The target is a stress responsive A/B barrel domain from Gammaproteobacteria, possibly part of a larger protein. The binder is a 113-residue nanobody.

Target sequence: MMKHIVLLQFKESLTAQEIKEAFILLEGLGKTIPQIKSFKCGKYDSNEGMNHGFEYGFEIEFDNAEDRDIYLFHPDHVAVAGKVIPLLKNGTDSLMAFDYDPTKGL

Starting nanobody: DVQLQASGGGSVQAGGSLRLSCVASQNVFSKYFSGWYRQVPGSQRERVALIRGKNIDYAGSVEGRFTISRDNAKNSIYLQMNNLKPEDSAVYYCRALYYGDYWGQGTQVTVSS

The two are predicted to dock like this:
């Protein structure tokens, strides 16, 4: 199993609807990329305030690291990335990715 | 602004080799996806080779003949094209994803039989 967690900081000029449309594109990848087993997303929801400006995130579950790599290089994913990255405050500096196998532990 | 400048295209006989270069005005090739695409008039741009970190992905039609490489110190990526075929004739574009989706101006490759 492989979890792919992505946190995003969008440009301040984007509306809530524009951000929602970006996530619709990301979720839509599950229709064309069979390696995507689960897609979930949401807005930061904590009074702790430790999110460092990253107000939105999503997570994708894959069966293994090979399937995650097929997704990363899939033409549809690269096309959606080309539409989403320009919406971020500082491009890929406003994207934090964290991938791990939750069944392996440390 | 990020500017990408592609070069190294030209005419070559089938079986020949060419090396394409793409220089960026700033460090953008180590940030996310970068690589090479090609386009024949009347068709969509097609992926040739992509690099992200240490991972490289080639189109099946060029695998074993083309090699992408990156020199972060020169803000450059390259495409070494060996054993060229007439079907490799196209305009070749470099691309980088970073603050935006950046493309070079293209360089023409023509392979004659």
């Amino acid at each position: 199993m492989m979890k792919h967690i992505v946190l995003l900081q969008f440009k301040e000029s984007l509306t809530a609807q524009e951000i929602k449309e970006a996530f619709i594109l990301l979720e839509g990848l599950g229709k064309t990329i069979p390696q995507i087993k689960s897609f979930k997303c949401g807005k930061y929801d904590s009074n702790e305030g430790m999110n460092h400006g990253f107000e939105y995130g999503f997570e994708i579950e894959f069966d293994n690291a090979e399937d995650r790599d097929i997704y990363l290089f899939h033409p549809d994913h690269v096309a959606v990335a080309g539409k989403v990255i320009p919406l971020l405050k500082n491009g890929t500096d406003s994207l934090m990715a964290f991938d791990y196998d939750p069944t392996k532990g440390l | 602004d990020v500017q990408l400048q592609a070069s190294g295209g030209g005419s070559v006989q089938a079986g020949g080799s060419l090396r394409l270069s793409c220089v960026a005005s700033q460090n953008v090739f180590s940030k996310y996806f970068s690589g090479w695409y090609r386009q024949v008039p009347g068709s969509q741009r097609e992926r040739v080779a992509l690099i992200r970190g240490k991972n490289i992905d080639y189109a099946g039609s060029v695998e074993g003949r083309f090699t992408i490489s990156r020199d972060n110190a020169k803000n450059s990526i390259y495409l070494q094209m060996n054993n060229l075929k007439p079907e490799d004739s196209a305009v070749y574009y470099c691309r980088a994803l970073y603050y935006g989706d950046y493309w070079g101006q293209g360089t023409q490759v023509t392979v004659s039989s």

The target's site spans a largely hydrophobic helical surface, including Leu72, Phe73, Val78, Ala81 and Ile85, and a more polar stretch from Asn90 to Asp93. Numbering runs sequentially along each chain rather than by an antibody scheme. Every structure and outcome here comes from computation, not experiment. Each step edits the parent sequence, the best nanobody so far, and is compared with it.

## Step 1

Q: Binder Tyr32 (CDR1) rests on target Ala81, Ile85 and Thr92, Leu50 (CDR2) on Phe73 and Val78, and Tyr99 (CDR3) on Asn90. What does Y32K+L50F+Y99L do?

A: Predicted binding is reduced. No reliable pose emerges, and the blame cannot be assigned to any one edit.

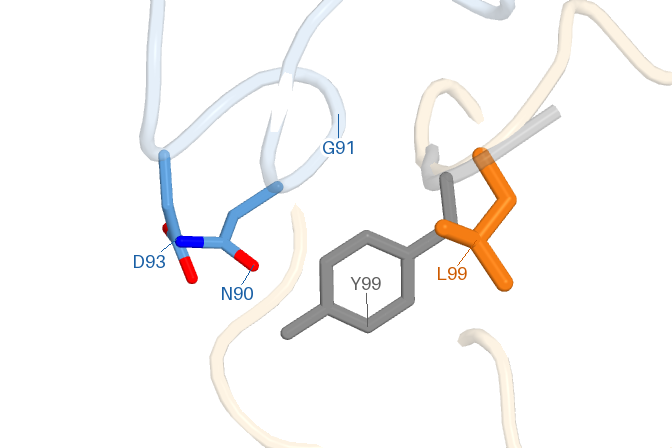
Y99L near target Asn90, Gly91 and Asp93, with the old side chain gray, the new one orange and target residues blue. The close-ups each come from a single predicted structure, whose polar contacts are dashed; some don't hold up in repeat predictions, and the text doesn't count them.

## Step 2

Q: How does Y32L fare, replacing the ring that lies on target Ala81, Ile85 and Thr92?

A: The modelled interaction gets weaker, and the pose is uncertain. Leucine is hydrophobic but probably cannot cover the patch as a broad ring does.

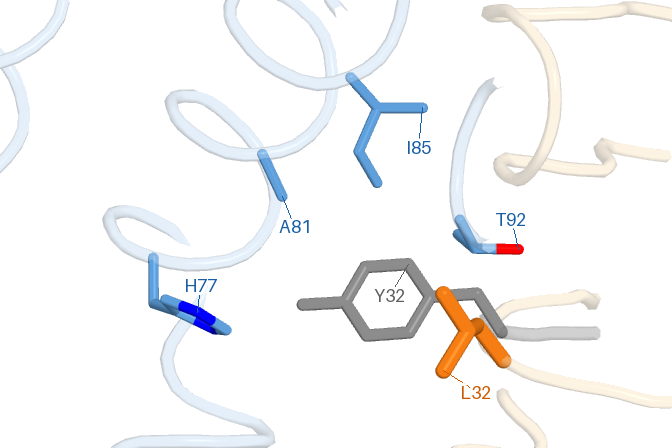
Y32L, overlaid on the parent pose, near target Ala81, Ile85 and Thr92.

## Step 3

Q: Binder Tyr99 lies against target Asn90. What follows from Y99W?

A: Computed binding goes down, with no dependable pose. A bulky indole may fit this polar loop poorly.

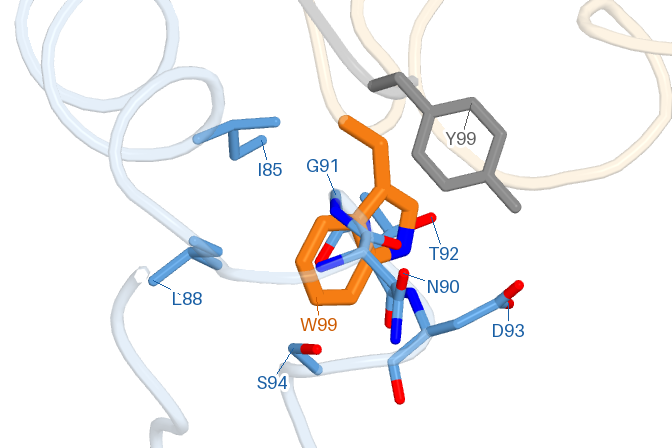
Y99W, overlaid on the parent pose, near target Asn90, Gly91 and Asp93.

## Step 4

Q: Binder Leu50 meets target Phe73 and Val78. What about L50A?

A: The edit is computed to be unfavorable, and the placement is unclear. Alanine likely falls short of these hydrophobic partners.

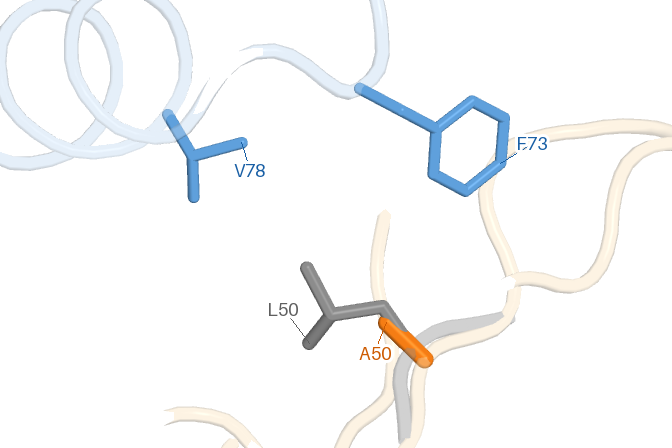
L50A, overlaid on the parent pose, near target Phe73 and Val78.

## Step 5

Q: Binder Asp101 (CDR3) only grazes target Gly82 and Pro86. What does D101L do?

A: The variant is predicted to bind more weakly and has no trustworthy pose. Such marginal contacts do not explain the loss.

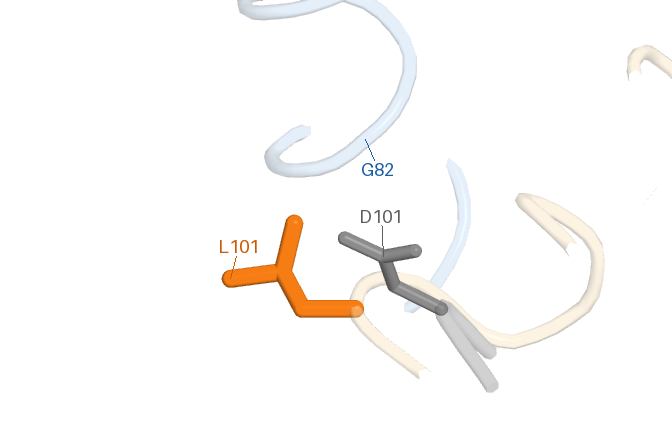
D101L beside target Gly82.

## Step 6

Q: Binder Phe33 (CDR1) covers target Leu72, Phe73 and Val78, and Asp57 (CDR2) touches Phe73. Tyr98 (CDR3) hydrogen-bonds to Asp93 and, backbone to backbone, to Thr92. How does F33N+D57N+Y98F fare?

A: Predicted binding is reduced, and the pose is unresolved. Losing the Phe33 ring or the Tyr98 hydroxyl could matter, but the edits are not separated here.

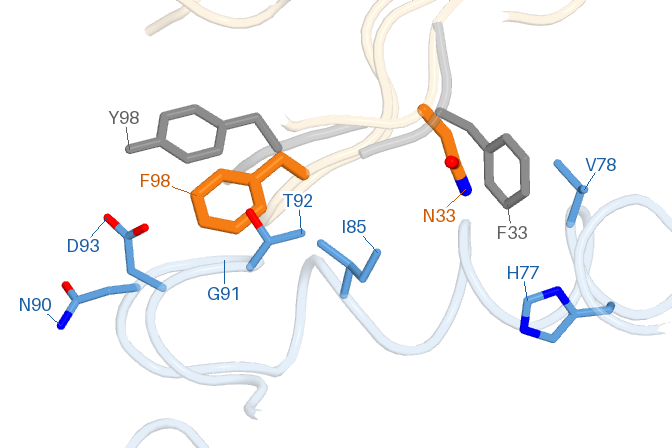
F33N and Y98F, overlaid on the parent pose, near target Val78, Thr92 and Asp93.

## Step 7

Q: Binder Asp57 sits against target Phe73. What follows from D57I?

A: Predicted binding is essentially unchanged, so the parent sequence stays. Ile57 still touches Phe73, and binder framework residue Arg47 gains a hydrogen bond to the Phe73 backbone, without net benefit.

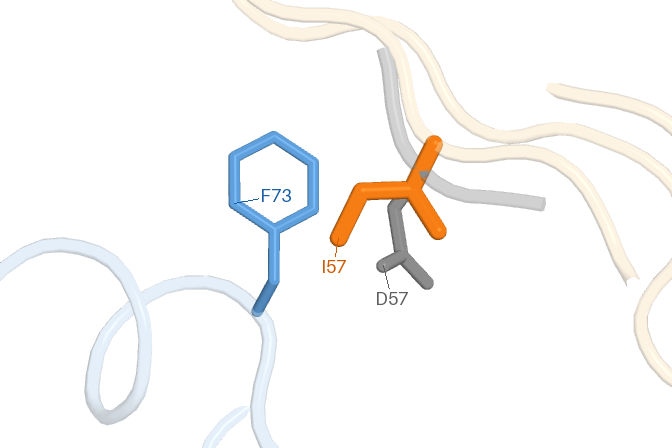
D57I beside target Phe73.

## Step 8

Q: Binder Tyr32 and Phe33 cover the target's helical surface, and Tyr99 meets Asn90. What does Y32L+F33L+Y99K do?

A: The modelled interaction gets weaker, with no convincing pose. Y32L is already unfavorable alone, so this says little about the other edits.

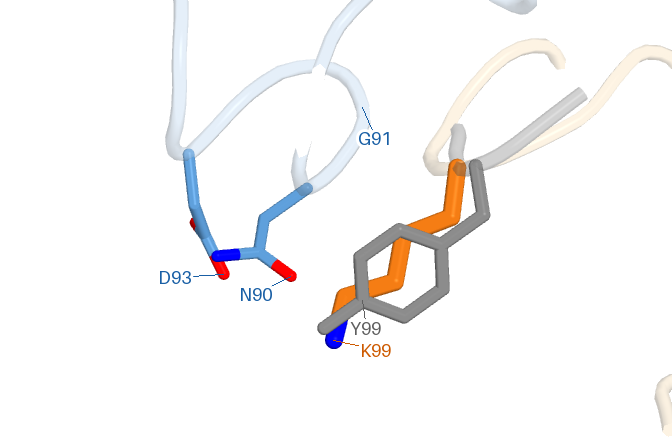
Y99K near target Asn90, Gly91 and Asp93.

## Step 9

Q: What about Y99K alone, replacing the ring against target Asn90?

A: Predicted binding is improved, and Y99K joins the parent sequence. Lys99 touches both Asn90 and Gly91. A flexible, polar side chain probably suits this loop better than tyrosine or tryptophan does.

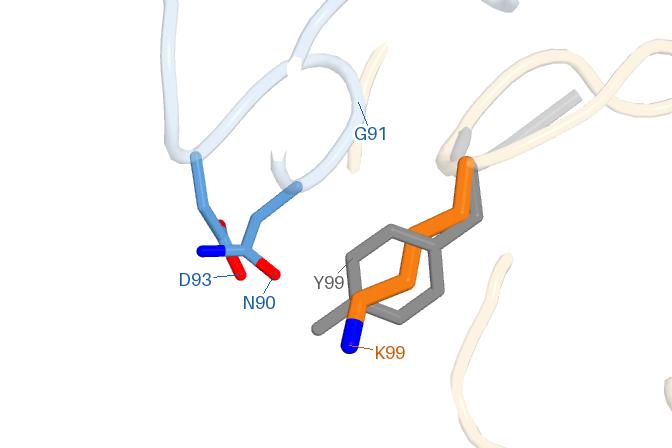
Y99K beside target Asn90, Gly91 and Asp93.

## Step 10

Q: Binder Leu50 lies on target Phe73 and Val78. How does L50K fare?

A: Computed binding goes down sharply, and no reliable pose remains. Placing a charge against this hydrophobic patch is likely costly.

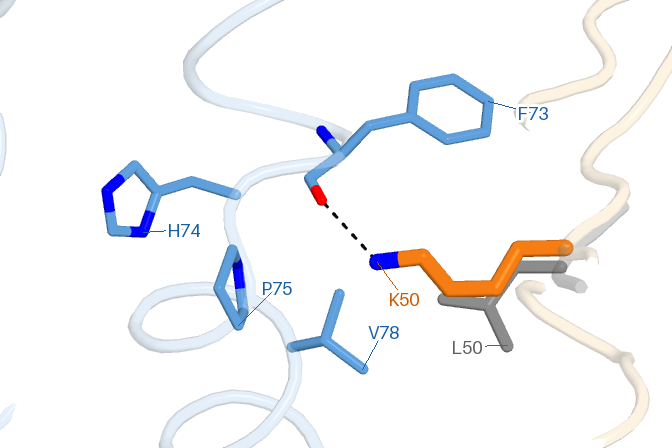
L50K near target Phe73 and Val78.

## Step 11

Q: In the current parent sequence, Arg52 (CDR2) touches target Leu72 and Phe73. What does R52H do?

A: The modelled interaction gets much stronger, and the edit is kept. His52 touches only Phe73, while binder Phe33 gains contact with target His77. A compact ring may suit Phe73 better than a long cation and leave Phe33 room to settle.

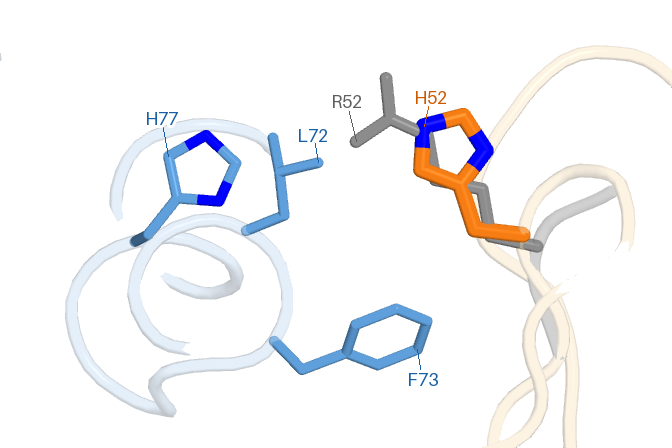
R52H near target Leu72, Phe73 and His77.

## Step 12

Q: Binder Tyr32 spans target Ala81, Ile85 and Thr92. What follows from Y32I?

A: The variant is predicted to bind far more weakly. Ile32 loses Ala81, and binder Lys31 trades its backbone hydrogen bond to target Thr92 for a salt bridge with Asp93. As with leucine, a smaller aliphatic group seems unable to replace the ring.

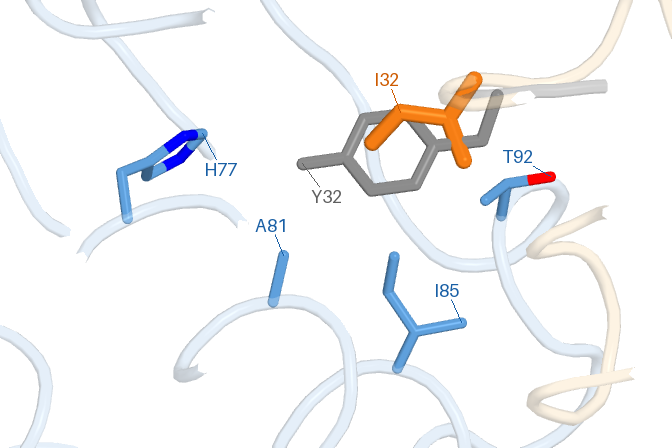
Y32I near target Ala81, Ile85 and Thr92.

## Step 13

Q: Binder Asp57 still touches target Phe73. What about D57N alone?

A: Computed binding stays about level, and the edit is not kept. Asn57 makes the same contact, suggesting that charge matters little here.

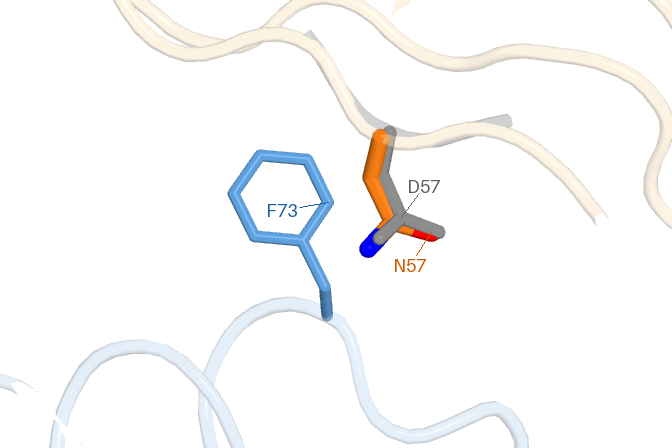
D57N beside target Phe73.

## Step 14

Q: Binder Asn55 (CDR2) also borders target Phe73. How does N55V fare?

A: It is computed to be strongly unfavorable, leaving the pose in doubt. Asparagine may support a CDR2 turn that beta-branched valine disfavors, though the contacts cannot confirm this.

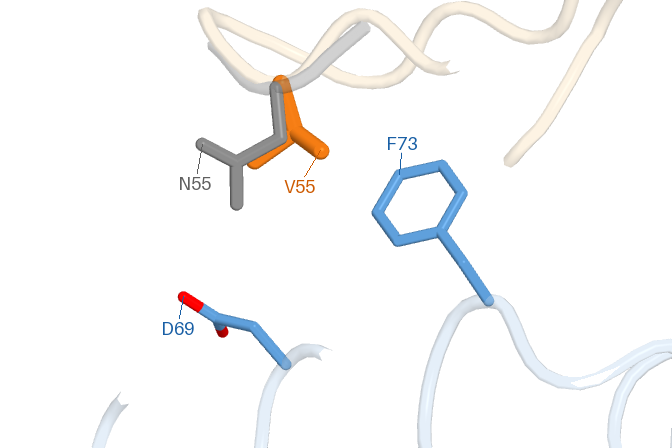
N55V, overlaid on the parent pose, near target Asp69 and Phe73.

## Step 15

Q: Binder Leu50 reaches target Phe73 and Val78. What does L50I do?

A: Predicted binding is reduced. Ile50 keeps Phe73 but loses Val78. Given the alanine and lysine results, leucine's shape probably matters along with its hydrophobicity.

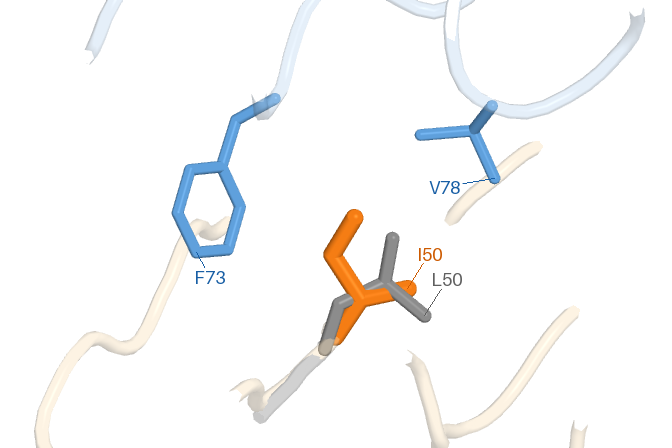
L50I near target Phe73 and Val78.

## Step 16

Q: Binder Ser34 (CDR1) has no consistent target contact, Asp57 touches Phe73, and Gly100 (CDR3) brushes Pro86. What follows from S34A+D57N+G100D?

A: Computed binding goes up, and all three edits enter the parent sequence. Their contacts stay much the same, while binder Arg47 gains a hydrogen bond to the target's Phe73 backbone. That bond brings no gain in step 7, and D57N alone is neutral, so the cause is unclear.

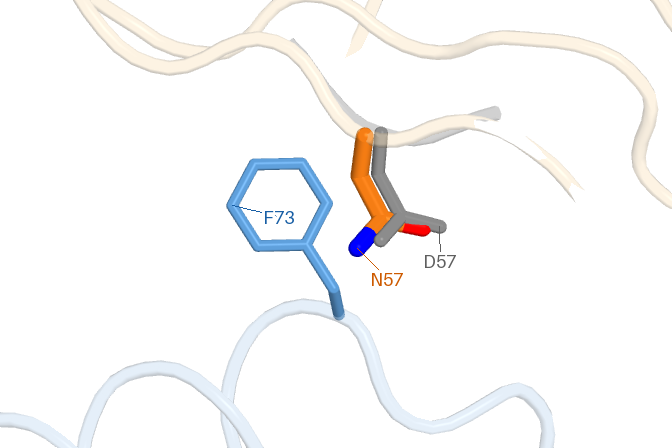
D57N next to target Phe73.

## Step 17

Q: Binder Tyr98 pairs its backbone with target Thr92, and both rests on and hydrogen-bonds to Asp93. How does Y98H fare?

A: The modelled interaction gets weaker. His98 keeps the backbone pairing and adds a hydrogen bond to Thr92, but loses Asp93, while binder Lys31 loses its backbone bond to Thr92. Histidine is probably too short to stand in for tyrosine.

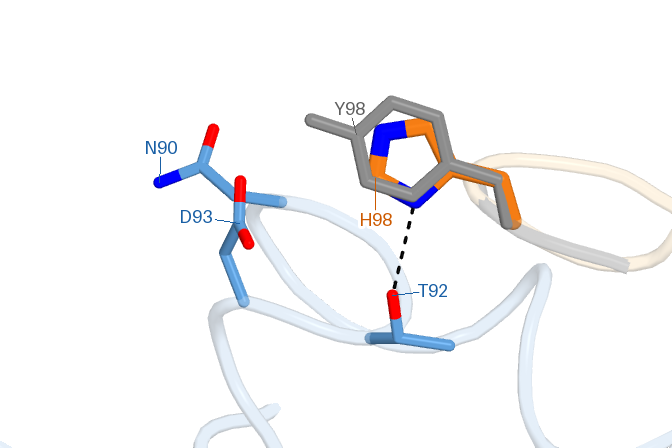
Y98H near target Asn90, Thr92 and Asp93.

## Step 18

Q: Binder Phe33 now covers target Leu72, Phe73, His77 and Val78. What does F33S do?

A: Predicted binding is greatly reduced. Ser33 makes no lasting target contact, so the large ring likely serves as a hydrophobic anchor.

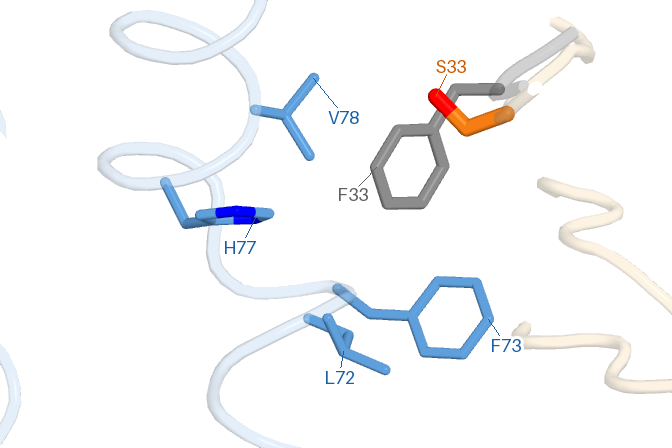
F33S near target Leu72, Phe73, His77 and Val78.

## What the target wants

The best design comes from step 16 and carries S34A+R52H+D57N+Y99K+G100D. It has a confidently modelled interface and is predicted to bind much more tightly than the starting nanobody.

Final sequence: DVQLQASGGGSVQAGGSLRLSCVASQNVFSKYFAGWYRQVPGSQRERVALIHGKNINYAGSVEGRFTISRDNAKNSIYLQMNNLKPEDSAVYYCRALYKDDYWGQGTQVTVSS

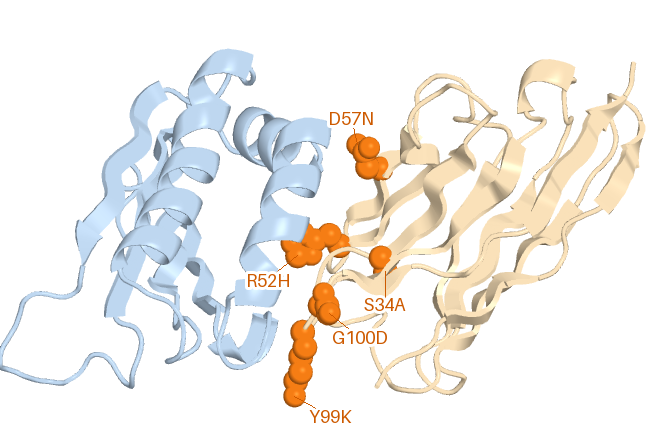
The final complex, with the target pale blue, the binder pale orange and side chains that differ from the start as orange spheres.

On the target's helical surface, the predictions favor broad aromatic side chains: binder Tyr32 over Ala81, Ile85 and Thr92, and Phe33 over Leu72, Phe73, His77 and Val78. Around target Phe73, they favor leucine at binder position 50, histidine over arginine at 52, and asparagine over valine at 55. Position 57 accepts aspartate, asparagine or isoleucine.

Along the target's polar stretch, they favor binder Tyr98 bonding to Thr92 and Asp93, the Lys31 backbone bond to Thr92, and a flexible Lys99 against Asn90 and Gly91. Ala34 and Asp100 are supported only as part of a combined edit.

The predictions argue against shrinking the rings at binder positions 32, 33 and 98, shortening, reshaping or charging Leu50, and placing tryptophan at 99 or leucine at 101.